# Design review: a minibinder against ribosomal protein uL22

The starting design was a 71-residue, three-helix minibinder, modelled against large ribosomal subunit protein uL22 from Symbiobacterium thermophilum. Every structure and binding outcome here was computed, and none was measured.

Target sequence: MEVKASARFVRIAPRKVRVVIDLVRGKSVNEALALLKFIPKRASEPVAKVIASAAANAEHNFSLNKDNLYIAKAYVDQGPTLKRYHPRQRGQAFPILKRTSHITVVVKEKEAK

Starting binder: QETLYDLMKRLVEYFQSDDDDDSEEIVEYITKIIKIIIEYLNSKDPEEREILYKLIKRFQKNGDYIVYFDQ

This is the structural model for those sequences.
């Protein structure tokens, strides 16, 4: 049983989120949330929220135990890139690029062994 | 000589930056810092673990890390 949650249009660059995603992929939900305490909030909080949502969906919709869940899949897709220009730049507009990310986490029950 | 504080500060700066640093070298460096933090977390020396926990609390006061009160 795979249970999925996503966050779209998260205001952080995909490469930065992917560093965090690679750390938590394959970990239990509880271990992943513990590790994210040691990663700065800007990147770790969006990932933690998606993990928590996937776990909550599993508990609420399928009566699964959060303590028996692990992150089977986790990935980041590039969202839209927003351009902003400094309004007072003389004769030039230098865009400031603000990238966004779509974060997806899939949890499953651990197999008995 | 870089202290664990200096490494954590660089990690915070990286993730808080609005600039998208796509450089492979920067990502490798950040990944190494994360590895070092995890090594402190899993250290057999309780003083190293305590150093990490004290620094986390210090950065949490600045709003840089998630505050978990799950117990």
């Amino acid at each position: 049983m795979e249970v999925k949650a996503s966050a779209r249009f998260v205001r952080i660059a995909p490469r930065k989120v992917r560093v965090v995603i690679d750390l938590v992929r394959g970990k239990s939900v509880n271990e992943a949330l513990a590790l994210l305490k040691f990663i700065p909030k800007r990147a770790s909080e969006p990932v933690a929220k998606v993990i928590a949502s996937a776990a909550a969906n599993a508990e609420h919709n399928f009566s699964l135990n959060k303590d028996n869940l692990y992150i089977a899949k986790a990935y980041v897709d590039q969202g839209p890139t927003l351009k902003r220009y400094h309004p007072r730049q003389r004769g030039q507009a230098f865009p400031i690029l603000k990238r966004t990310s779509h974060i997806t986490v899939v949890v499953k029950e651990k197999e008995a062994k | 000589q870089e202290t664990l504080y200096d490494l954590m500060k660089r990690l915070v700066e990286y993730f808080q930056s609005d600039d998208d640093d796509d450089s492979e070298e920067i990502v490798e460096y950040i990944t190494k810092i994360i590895k070092i933090i995890i090594e402190y977390l899993n250290s057999k020396d309780p003083e190293e673990r305590e150093i990490l926990y004290k620094l986390i609390k210090r950065f949490q006061k600045n709003g840089d890390y998630i505050v978990y009160f799950d117990q």

The binder's first helix laid Leu11, Val12 and Phe15 against target Pro40. The acidic loop that followed reached target Arg15, Lys16, Arg42, Lys98 and Arg99. Leu41 in the second helix, along with Leu52, Tyr53 and Ile56 in the third, surrounded target Phe38, while the binder's tail ran along the target from Lys37 to Glu45. All mutations below were made in the binder.

## 1. D21I/E24Q

Asp21, in the acidic loop, had no stable partner, and Glu24, in the second helix, only grazed target Arg15. The D21I/E24Q change seemed to hurt predicted binding severely, and the starting design was retained. No reliable pose emerged. Removing negative charge beside a basic surface may have been responsible, though neither mutation was tested alone.

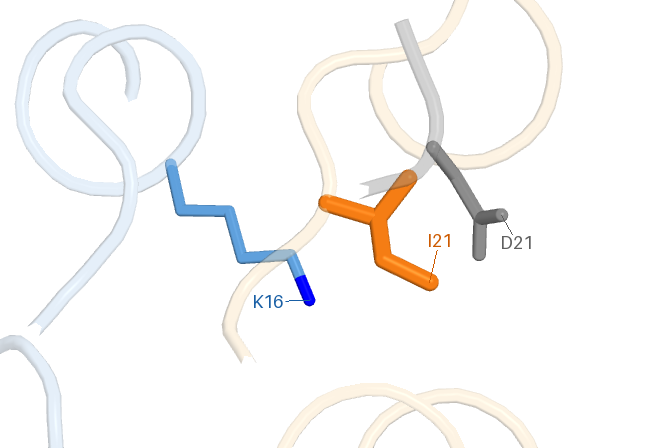
D21I near target Lys16, overlaid on the earlier pose, with the old side chain gray, the new one orange and target residues blue. The close-ups each come from a single predicted structure, whose polar contacts are dashed; a bond that most other predictions lack is treated as absent in the text.

## 2. E24D/I66N

Glu24 lay at the edge of target Arg15, and Ile66, in the tail, rested on target Ser44 and Glu45. No effect on affinity was expected from E24D/I66N, and the pair was dropped. Asp24 formed a salt bridge with Arg15 and Asn66 shifted onto target Lys41, while binder Tyr68 left target Lys37. The gains and losses may have balanced.

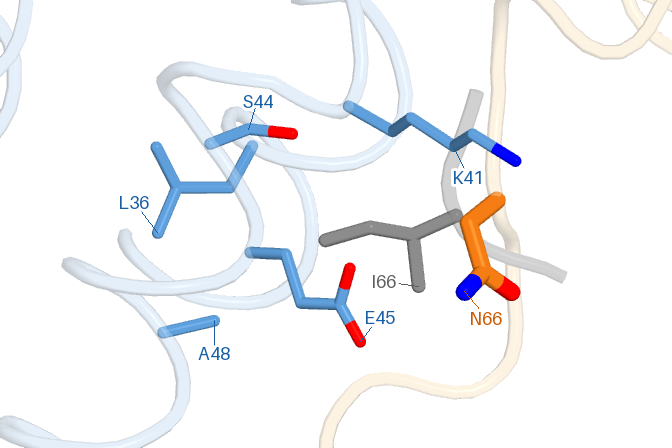
I66N with target Leu36, Lys41, Ser44, Glu45 and Ala48.

## 3. D22P/I66N

Asp22, in the acidic loop, hydrogen-bonded through its backbone to target Arg15, and Ile66 lay on target Ser44 and Glu45. D22P/I66N likely made a tighter binder, and this became the best design so far.

Pro22 kept the backbone bond and added packing against Arg15, while Asn66 again moved to target Lys41. The loop traded partners: binder Asp21 took over the salt bridge to target Arg99, Asp20 reached target Lys16 and the Arg99 backbone, and Gln16 and Asp18 released target Arg42. Proline restricts backbone motion and may have steadied this arrangement, but its contribution was not isolated.

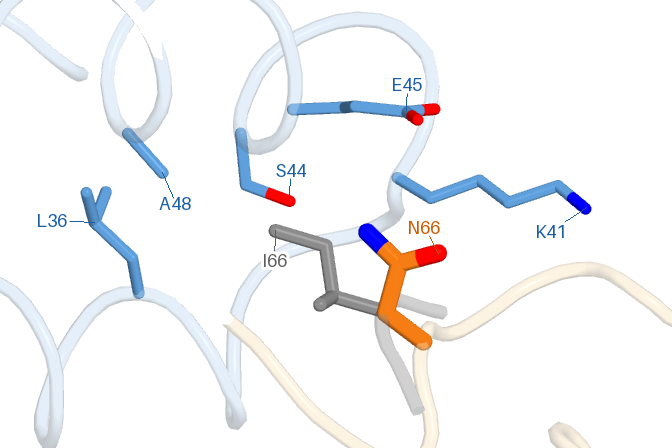
I66N beside target Lys41, Ser44 and Glu45.

## 4. V12W/N66V

Val12, in the first helix, packed against target Pro40, and Asn66 against target Lys41. After V12W/N66V, the model showed a loss in affinity relative to the best design so far, so both were discarded. Trp12 still reached Pro40, but Val66 had no lasting contact. Binder Gln60 gained hydrogen bonds to the target backbone, while Leu52 left target Phe38. Either the bulky indole or the loss of the polar asparagine could have shifted the fit.

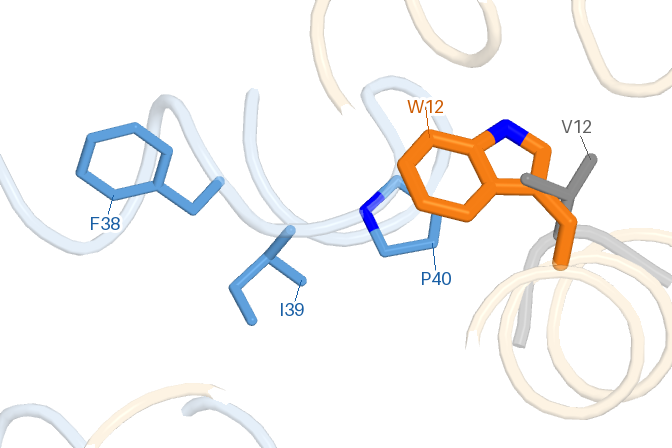
V12W with target Phe38, Ile39 and Pro40.

## 5. I34M/F69Y

Ile34, in the second helix, touched target Val19, Leu23 and Ile39. Phe69, in the tail, lay against target Leu36, Lys37, Ser44 and Ala48. In the prediction, I34M/F69Y appeared to compromise binding and was not kept. Met34 extended its reach to target Val20, but Tyr69 gave up its packing and merely brushed target Glu45. The added hydroxyl may have suited that site poorly, although the flexible methionine could share the blame.

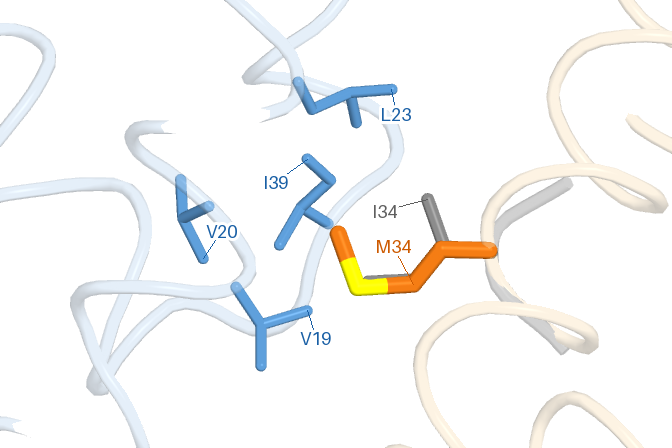
I34M among target Val19, Val20, Leu23 and Ile39.

## 6. F15K/D64N

Phe15, in the first helix, nestled among target Lys16, Val20, Pro40, Arg42 and Ala43. Asp64, in the tail, shared a backbone-to-backbone hydrogen bond with target Lys41. When F15K/D64N was applied, predicted binding weakened drastically, and the pair was rejected. The complex could not be modelled with confidence. Lysine plausibly removed an aromatic anchor and brought positive charge to a basic region, while Asn64 removed a negative charge.

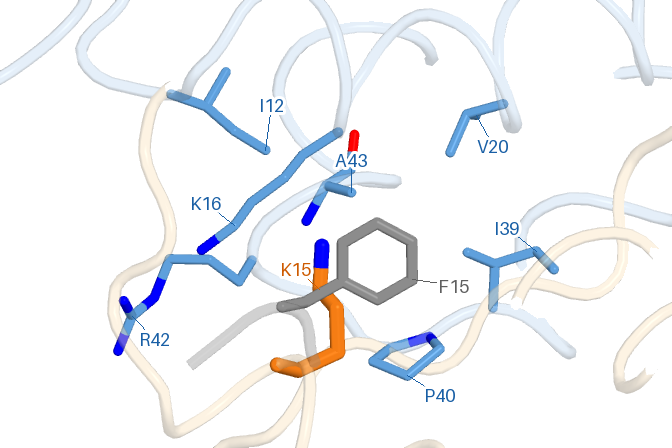
F15K overlaid on the earlier pose, near target Lys16, Val20, Pro40, Arg42 and Ala43.

## 7. E24D

Glu24 still made only glancing contact with target Arg15. The E24D change seemed to do nothing for predicted binding and was set aside. Asp24 again paired with Arg15, but binder Asp20 lost its salt bridge to target Lys16. Exposed charge pairs compete with water and often add little.

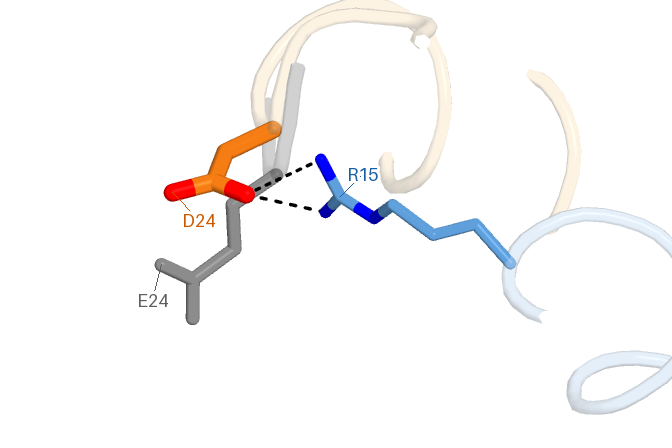
E24D beside target Arg15.

## 8. V12F/D64N

Val12 sat on target Pro40, and Asp64 held the backbone of target Lys41. The expected effect of V12F/D64N on affinity was detrimental, so neither was carried forward. Phe12 stayed on Pro40, but Asn64 lost the backbone bond. As in the Trp12 design, binder Leu52 left target Phe38 and Asp20 left target Lys16. This hinted that large rings at position 12 disturbed the fit, though each came with a second mutation.

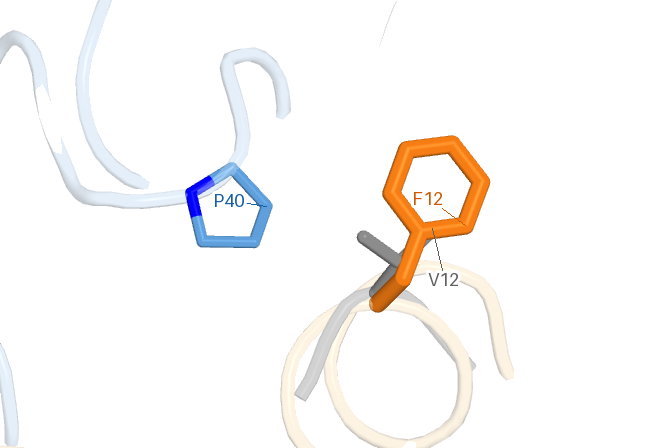
V12F against target Pro40.

## 9. L41G

Leu41, in the second helix, packed against target Phe38. L41G likely made the binder tighter, and it joined D22P/I66N in the best design so far.

Gly41 hardly touched Phe38, but binder Ile38 now packed against both that ring and target Leu23. Binder Tyr65 also gained a hydrogen bond to the Phe38 backbone. Glycine usually destabilizes a helix, yet here removing the side chain may have let neighboring residues settle more snugly onto the target.

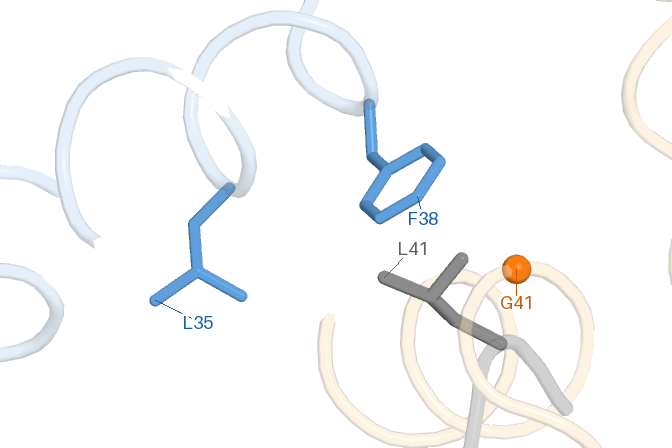
L41G with target Leu35 and Phe38.

## 10. I56L

Ile56, in the third helix, leaned on target Phe38. After I56L, computed affinity was on a par with the best design so far, and isoleucine stayed. Leu56 kept the contact, and binder Ile37 also reached the ring. The position apparently accepted either shape of aliphatic side chain.

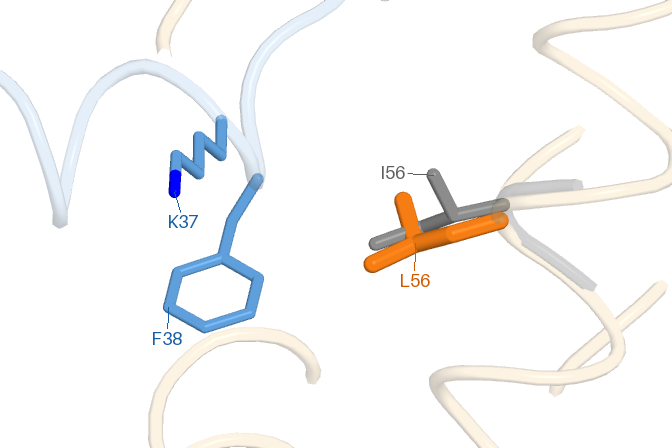
I56L with target Lys37 and Phe38.

## 11. Y65F

Tyr65, in the tail, covered target Phe38, Ile39 and Pro40 and hydrogen-bonded to the Phe38 backbone. Y65F appeared to compromise modelled binding and was dropped. Phe65 preserved the packing but lost the hydrogen bond. Since only a hydroxyl had been removed, that bond was the likely source of tyrosine's advantage.

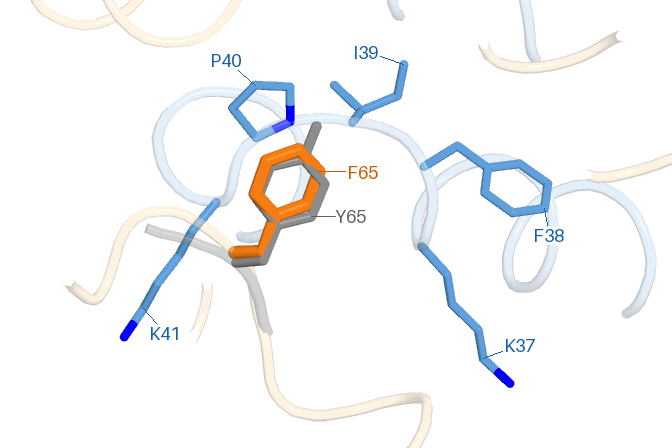
Y65F along target Lys37 to Lys41.

## 12. V27A

Val27, in the second helix, packed against target Arg15. With V27A, the hold on the target was predicted to weaken, so valine remained. Ala27 still touched Arg15, while binder Phe15 lost contact with target Arg42. A lone methyl group probably covered less of the arginine's aliphatic stem.

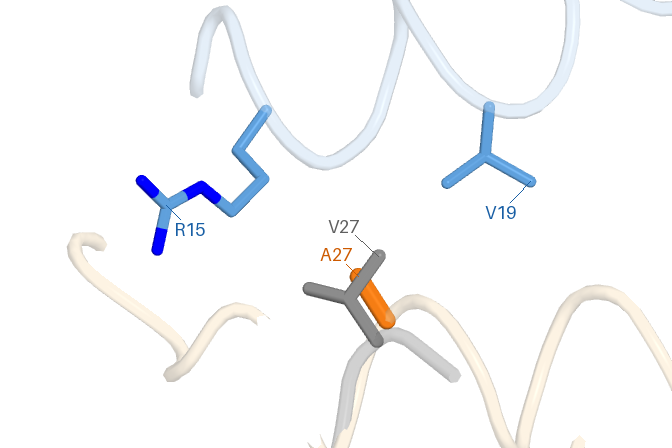
V27A with target Arg15 and Val19.

## 13. E24D

Glu24 continued to skim target Arg15, now in the design carrying Gly41. The E24D change seemed to leave predicted affinity where it was, and it was not adopted. The salt bridge to Arg15 formed with no contacts lost elsewhere, suggesting that it was worth little in itself.

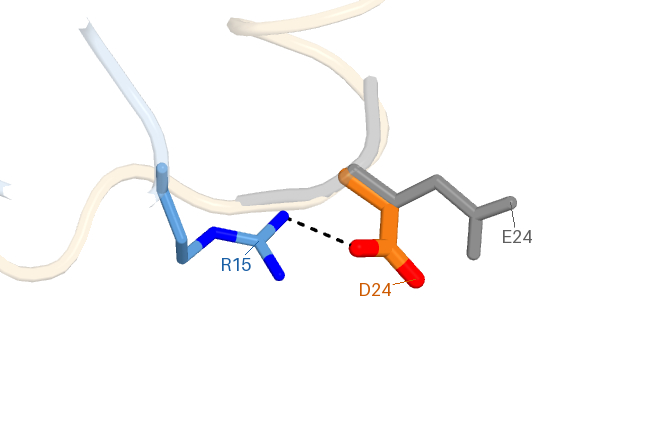
E24D and target Arg15.

## 14. D21E/Y65F

Asp21 packed against target Arg99 and formed a salt bridge with it, while Tyr65 lay over target Phe38 to Pro40 and bonded to the Phe38 backbone. The expected effect of D21E/Y65F on affinity was severely detrimental, and the pair was discarded. No dependable pose was found. Y65F alone had cost less, so the longer glutamate probably added to the damage despite keeping the charge.

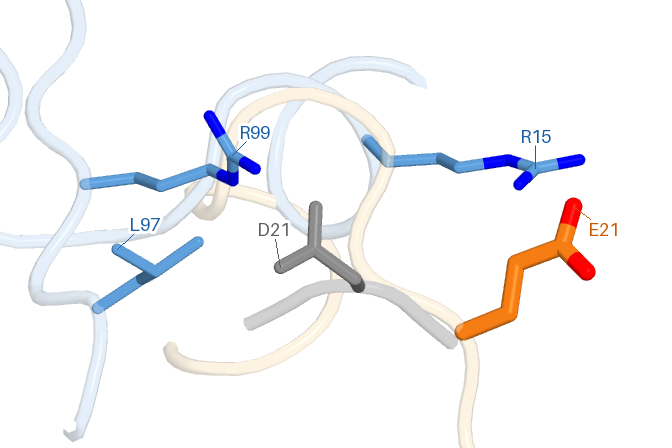
D21E overlaid on the earlier pose, with target Arg15, Leu97 and Arg99.

## 15. N42Q

Asn42, in the second helix, lightly brushed target Leu35 and Phe38. N42Q likely made the binder neither tighter nor looser, and it was left out. Gln42 remained just as peripheral, which probably explained the tolerance. Binder Asp20 lost a salt bridge to target Arg11 without evident cost.

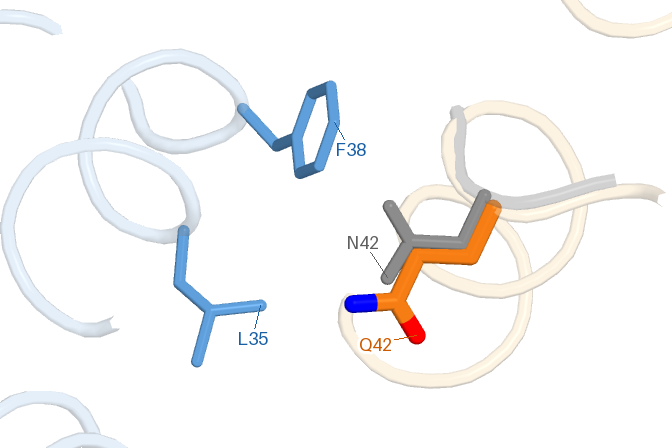
N42Q near target Leu35 and Phe38.

## 16. Y65F/Y68D

Tyr65 contributed its ring packing and its bond to the backbone of target Phe38, whereas Tyr68, farther along the tail, had no consistent partner. After Y65F/Y68D, predicted affinity fell below that of the best design so far, which was retained. Phe65 again lacked the hydrogen bond, and Asp68 found no partner. Binder Asn66 gained a bond to target Glu45 and Val67 reached target Lys37, but these apparently did not make up for the missing hydroxyl.

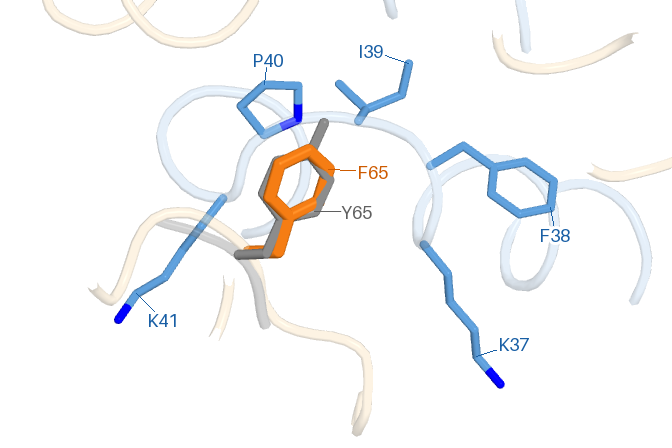
Y65F beside target Phe38, Ile39 and Pro40.

## 17. T3S

Thr3, near the binder's N-terminus, made no sustained target contact. T3S appeared neutral in the prediction and was not kept. Ser3 likewise stayed clear of the target. Binder Ile38 lost its contact with target Phe38, a change with no obvious local cause.

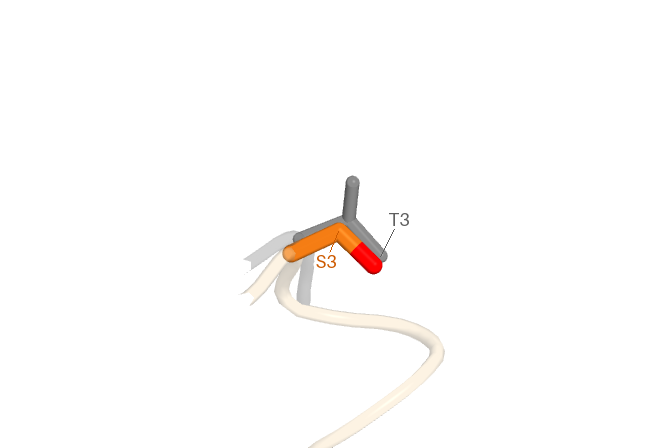
T3S, with no target residue close enough to be drawn.

## 18. D64L

Asp64 was paired, backbone to backbone, with target Lys41. When D64L was applied, predicted binding weakened sharply, and aspartate was retained. No credible pose remained. Leucine could in principle make the same backbone bond, so the earlier contact did not explain the result. Aspartate may have shaped the tail or complemented nearby positive charge, consistent with the setbacks in both Asn64 designs.

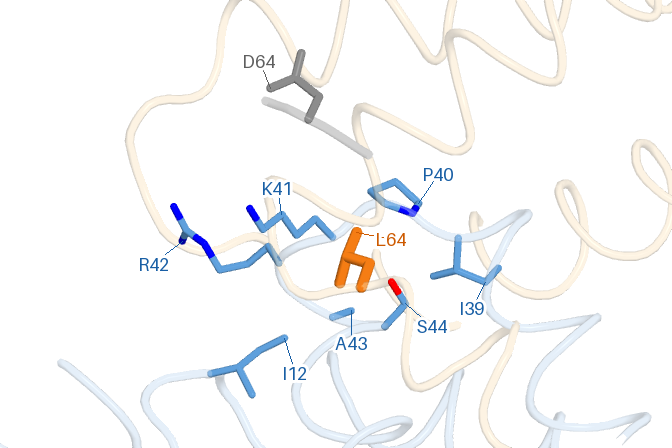
D64L overlaid on the earlier pose, near target Ile12 and Ile39 to Ser44.

## The final design

The best design overall carried D22P/L41G/I66N. It was predicted to bind far better than the starting design, with a confidently modelled interface.

Final binder: QETLYDLMKRLVEYFQSDDDDPSEEIVEYITKIIKIIIEYGNSKDPEEREILYKLIKRFQKNGDYNVYFDQ

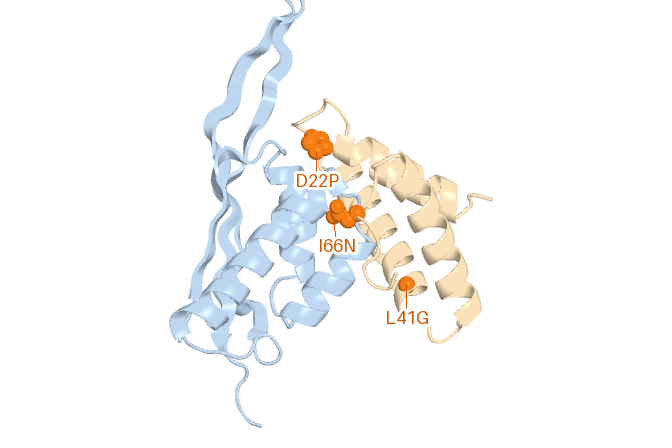
The final complex, with the target pale blue, the binder pale orange and side chains that differ from the start shown as orange spheres.

## What the predictions favored

The models favored close hydrophobic packing around target Phe38, Ile39 and Pro40. Binder Leu11, Val12 and Phe15 covered Pro40, Ile34 met Ile39, and Ile38, Leu52 and Ile56 surrounded Phe38. Position 56 accepted leucine as well, while position 41 did better as glycine than as leucine. The clearest requirements in the tail were tyrosine at 65, for its ring and hydroxyl, and aspartate at 64.

On the target's basic side, the predictions favored an acidic loop, with binder Asp20 and Asp21 facing target Arg11 and Arg99. Target Arg15 was best served by packing from binder Val27 and Pro22, the latter adopted together with Asn66. An extra salt bridge from position 24 brought no predicted gain.

Single mutations argued against Tyr65 losing its hydroxyl, Val27 shrinking to alanine and Asp64 becoming leucine. Paired mutations gave less certain warnings against large aromatics at 12, lysine at 15, replacing Asp21, and combining Met34 with Tyr69.